# Fitting a nanobody to a tautomerase-like protein

How does a binder grip a helical surface where acidic and basic side chains sit beside small nonpolar ones? Charged groups need partners to repay the water they shed, while nonpolar patches need a close fit. Here that problem is posed by a bacterial 4-oxalocrotonate tautomerase-like domain-containing protein, and the binder is a 112-residue nanobody.

Target sequence: MPMIDVYATAGTFTDPHGLARSLADAVMAVEQVPDIAMFRKNTAAFVHELPSGAISNVDGDRDYVRVQVLTNAGALDRGKQIEVVRQLTDLIAEAGVPAERVWVLLTEAPEGGWGLEGHAHTNAELVAAARAELSAHRADAGR

Starting nanobody: EVQLVESGGGLVQAGGSLRLSCVASGITLGNNRLAWYRQPPGNERDWVATIYRDLTFYADSVKGRFTVSRDNAKNTLYLQMNSLEPEDTATYYCWDSRNDIWGQGTLVTVSS

All structures and outcomes here come from computed models of the interface, and none is measured. Numbering runs sequentially along each chain, without an antibody numbering scheme. Each trial alters the reference, meaning the best design so far. The first reference is the starting nanobody, which cannot be placed reliably on the target.

## The CDR loops and the target surface

Trial 1. Is the variant with R33E in CDR1 and Y52M in CDR2 predicted to out-bind the reference?

Result: No, it falls short. One substitution reverses a charge and the other trades a ring for a flexible chain. Neither design docks convincingly, so contacts cannot explain the difference.

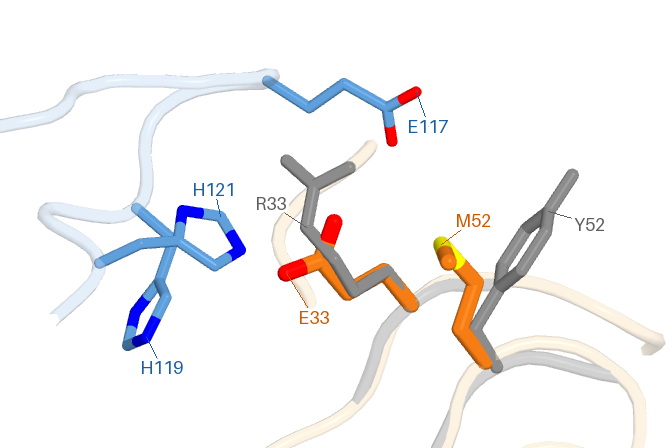
R33E and Y52M with target E117, H119 and H121, the old binder overlaid on the new pose; close-ups show old side chains in gray, new ones in orange and target residues in blue. In every panel, a dashed line is a polar contact in that particular model; the text goes by what most predictions agree on, which may be fewer bonds.

Trial 2. Is R53L, in CDR2, favourable or unfavourable for predicted binding?

Result: Unfavourable. Leucine removes a positive charge and its hydrogen-bond donors, but with both placements uncertain, no particular lost contact can be blamed.

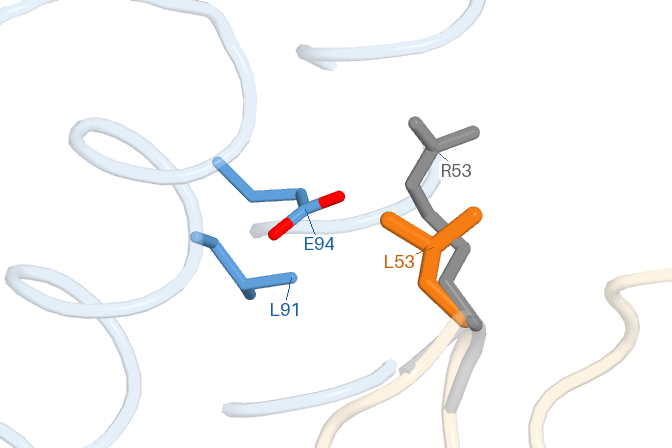
R53L with target L91 and E94, the old binder overlaid on the new pose.

Trial 3. Does computed binding rise after Y52W together with W95H in CDR3?

Result: No, it falls. One aromatic side chain grows and another shrinks. The binding geometry stays unresolved, and their effects cannot be separated.

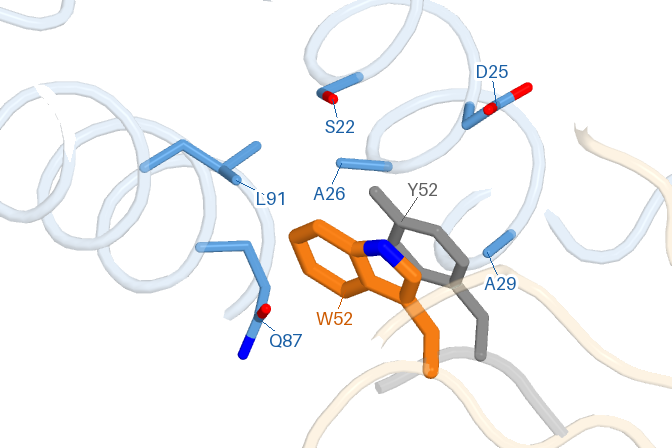
Y52W with target S22, D25, A26, A29, Q87 and L91.

Trial 4. Is predicted binding lost with Y52R?

Result: Yes, it declines. A flexible cation replaces the aromatic ring, though the models are too uncertain to show why this hurts.

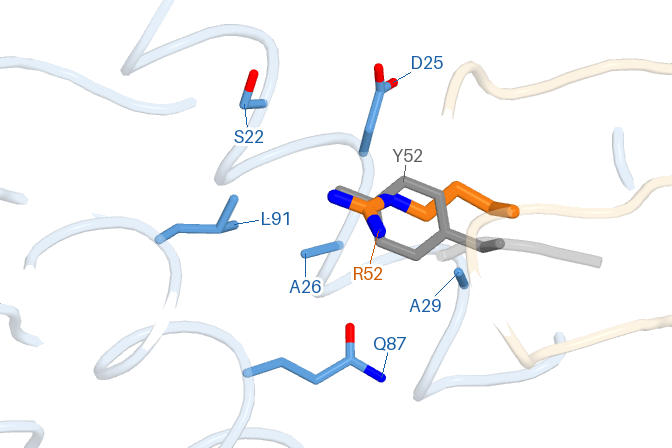
Y52R with target S22, D25, A26, A29, Q87 and L91.

Trial 5. Can R53K and L55K, both in CDR2, beat the reference in the models?

Result: No, the pair does worse. It keeps one positive charge and adds another in place of a nonpolar side chain. There are no dependable contacts to interpret, and the starting design remains the reference.

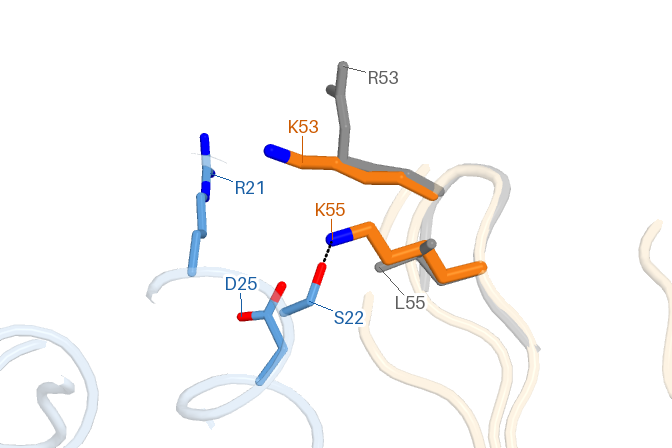
R53K and L55K with target R21, S22 and D25, the old binder overlaid on the new pose.

Trial 6. Is R33H expected to help or hinder binding?

Result: It helps, and this variant becomes the reference. The nanobody now has a credible position, with its H33 resting against target A29. Histidine is shorter than arginine and mostly uncharged, so it plausibly fits better over this small nonpolar residue.

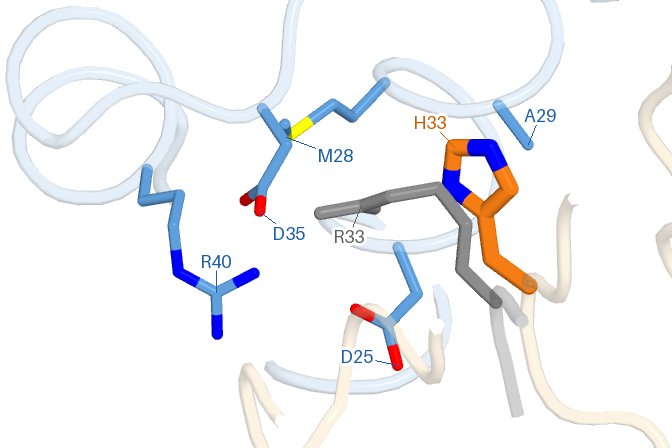
R33H with target D25, M28, A29, D35 and R40.

## Around target A29 and Q32

Trial 7. Does predicted binding rise after N31D in CDR1 and F57I in CDR2?

Result: No, it falls steeply. In the reference, binder N31 has no persistent partner, while F57 lies against target Q32. The variant loses its defined placement. Isoleucine may be a poor substitute for a flat ring against glutamine, but the added charge at 31 could also contribute.

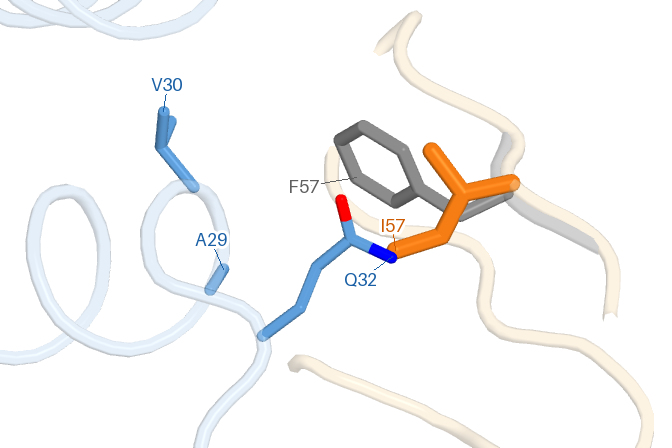
F57I with target A29, V30 and Q32, the variant overlaid on the reference pose.

Trial 8. Is modelled binding lost when F57I is combined with R98W in CDR3?

Result: Yes, it declines sharply. Binder R98 touches target R21 and hydrogen-bonds to it through the backbone, despite their like charges. Tryptophan would remove that repulsion, yet the variant has no reliable binding geometry. The simultaneous loss of the ring at 57 prevents a verdict on R98W alone.

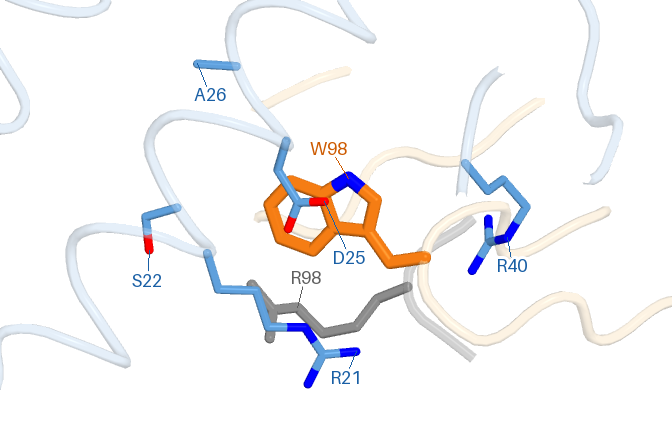
R98W with target R21, S22, D25, A26 and R40, the variant overlaid on the reference pose.

Trial 9. Can Y52R with F57I out-bind the reference in the prediction?

Result: No, it falls far short and no longer docks clearly. Binder Y52 covers target A26 and A29, whose methyl groups offer nothing to balance a charge. F57I recurs in these heavy losses, which casts suspicion on it, but it always has a companion substitution.

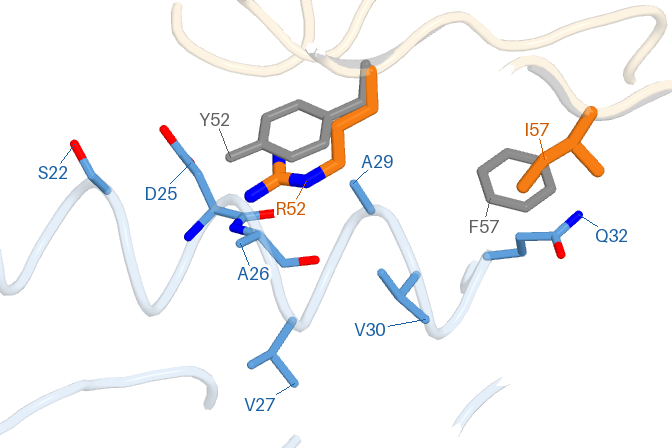
Y52R and F57I with target S22, D25, A26, V27, A29, V30 and Q32, the variant overlaid on the reference pose.

## CDR2 and the helix from E83 to E94

Trial 10. Is L55K favourable or unfavourable for computed binding?

Result: Strongly unfavourable. Binder L55 nestles against target E83 and Q87. A lysine might seem a natural partner for the glutamate, yet the variant cannot be positioned with confidence. Leucine probably supplies a snug nonpolar fit that a possible salt bridge cannot replace.

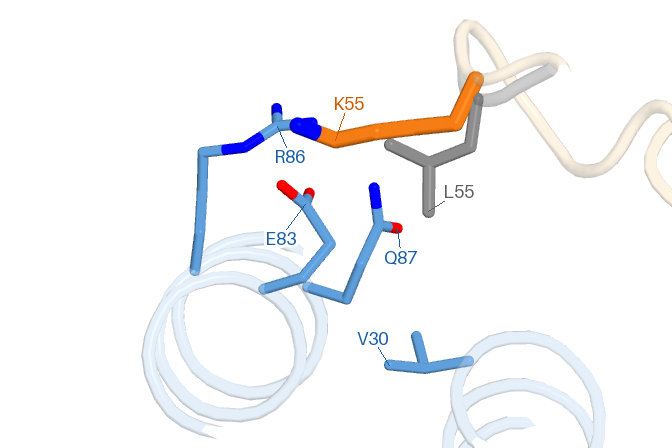
L55K with target V30, E83, R86 and Q87, the variant overlaid on the reference pose.

Trial 11. Does predicted binding rise after D54Y and L55F?

Result: No, it drops a long way, and the placement becomes uncertain. Binder D54 forms a salt bridge with target R86 and a hydrogen bond with Q87. Tyrosine cannot keep that salt bridge, and two adjacent rings may crowd the space that aspartate and leucine occupy.

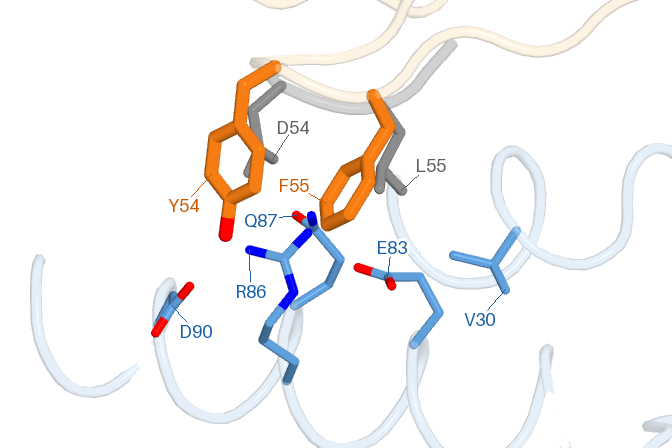
D54Y and L55F with target V30, E83, R86, Q87 and D90, the variant overlaid on the reference pose.

Trial 12. Is binding expected to be lost with R53F and D54T?

Result: Yes, heavily, with no settled complex to inspect. Binder R53 forms a salt bridge with target E94, hydrogen-bonds to Q87 and leans on L91. The substitutions remove both its charge and that of D54, the partner of target R86. Losing this complementary pair is a likely cause, though the share of each is unknown. The reference still carries only R33H.

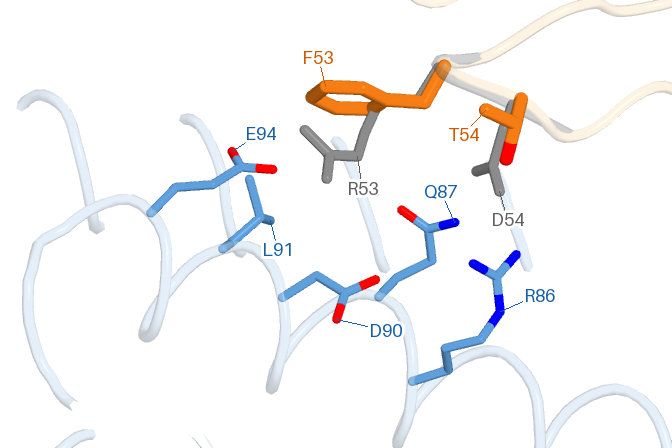
R53F and D54T with target R86, Q87, D90, L91 and E94, the variant overlaid on the reference pose.

## The helix from R21 to V30 and the loop beyond it

Trial 13. Is the variant with Y52F and, in CDR3, D100M predicted to out-bind the reference?

Result: Yes, it is, and both substitutions carry forward. Binder F52 keeps the contacts with target A26 and A29 and also meets D25. Binder M100 lies against target R40, as D100 does, but without placing a negative charge near target D35. Binder S97 also gains a hydrogen bond to D35. Relief of repulsion and a less polar ring over the alanines are both reasonable explanations, and this trial cannot separate them.

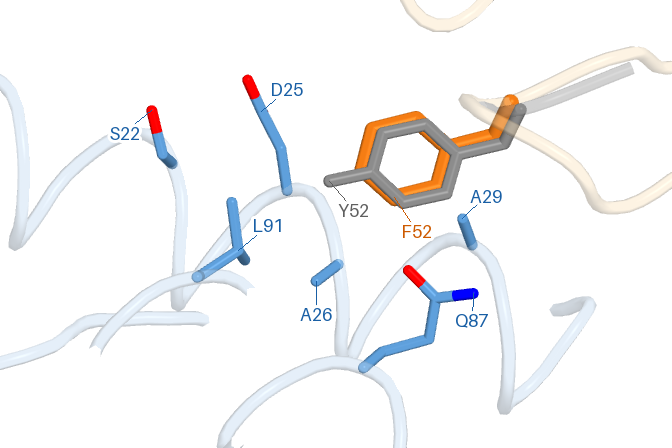
Y52F with target S22, D25, A26, A29, Q87 and L91.

Trial 14. Are F57W and, in CDR3, S97E favourable or unfavourable for predicted binding?

Result: Favourable, and the pair joins the reference. Binder W57 keeps phenylalanine's contacts with target A29 and Q32 and adds a hydrogen bond to the backbone of V33, presumably through its indole NH. Binder E97 gives up serine's hydrogen bonds to target D35 and R40 for a salt bridge with R21, although it sits near the like-charged D25.

The nanobody also shifts. Its H33 leaves target A29 and hydrogen-bonds to D35, while framework Y37 bonds to R40 and the backbone of D35. Binder W95 loses its hydrogen bond to D35, and binder E44 loses contact with target R138. The gain belongs to the whole rearrangement and cannot be assigned to either substitution.

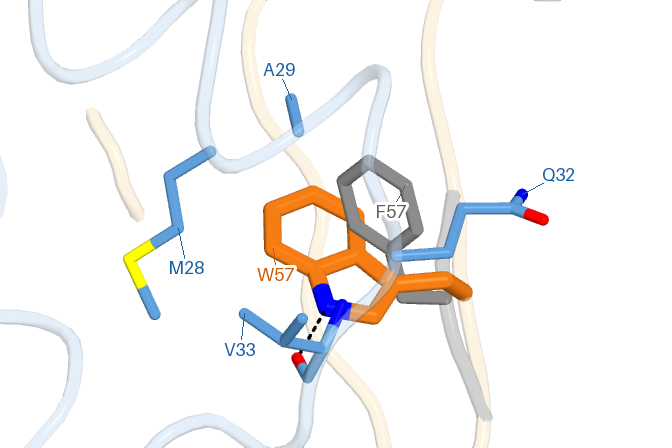
F57W with target M28, A29, Q32 and V33, the old binder overlaid on the new pose.

Trial 15. Does computed binding rise after F52E and T56S, both in CDR2?

Result: No, it falls drastically, and the docking becomes unreliable. Glutamate would put a negative charge where binder F52 meets target D25, A26 and A29, probably adding repulsion while losing nonpolar contact. Binder T56 hydrogen-bonds to target Q32 through the backbone, which serine could in principle preserve. F52E is thus the likelier cause, though it is not isolated.

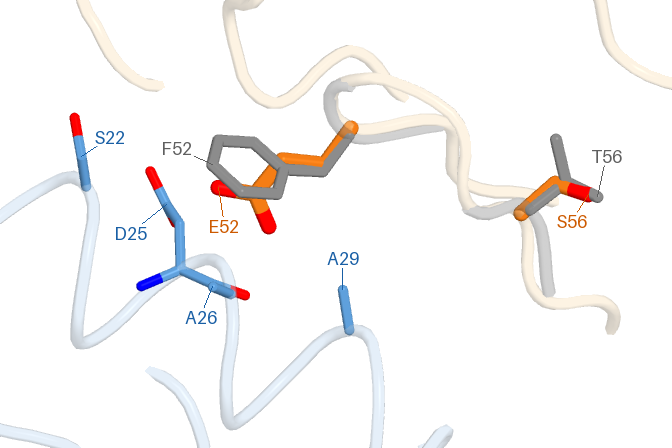
F52E and T56S with target S22, D25, A26 and A29, the variant overlaid on the reference pose.

## The whole interface

The best design comes from trial 14 and carries R33H, Y52F, F57W, S97E and D100M. It is predicted to bind far better than the start, with moderate confidence in its interface.

Final nanobody: EVQLVESGGGLVQAGGSLRLSCVASGITLGNNHLAWYRQPPGNERDWVATIFRDLTWYADSVKGRFTVSRDNAKNTLYLQMNSLEPEDTATYYCWDERNMIWGQGTLVTVSS

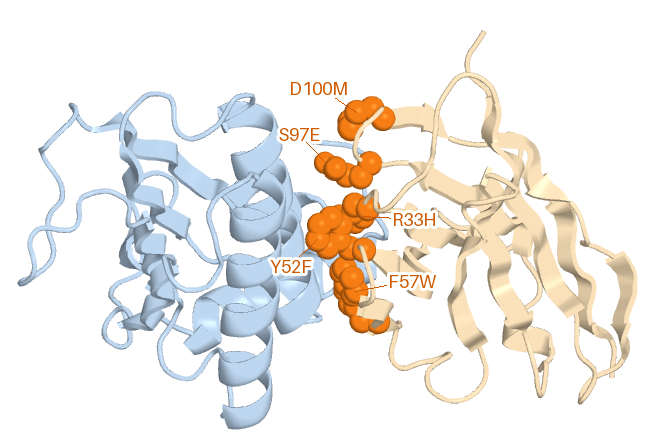
The final complex, with the target in pale blue, the binder in pale orange and side chains that differ from the start as orange spheres.

The predictions favor a binder whose CDR2 spans the two target helices. They point to an uncharged ring at 52 over target A26 and A29, leucine at 55 against A29, V30, E83 and Q87, and an aromatic at 57 beside Q32, where tryptophan can also bond to the V33 backbone. Next to these, binder R53 and D54 supply opposite charges for target E94 and R86, and both hydrogen-bond to Q87.

Elsewhere, the models favor histidine at 33, which ends up hydrogen-bonded to target D25 and D35. Framework Y37, W47 and CDR2 T50 also engage D35, while W95 lies against R40. An acid at 97 facing target R21 and a neutral residue at 100 both appear helpful, although each is tested only in a pair.

The predictions argue against a charge at 52 or 55 and, less directly, against losing the ring at 57 or replacing the charged pair at 53 and 54. A nearby opposite charge on the target is not enough reason to give up a well-fitted nonpolar side chain.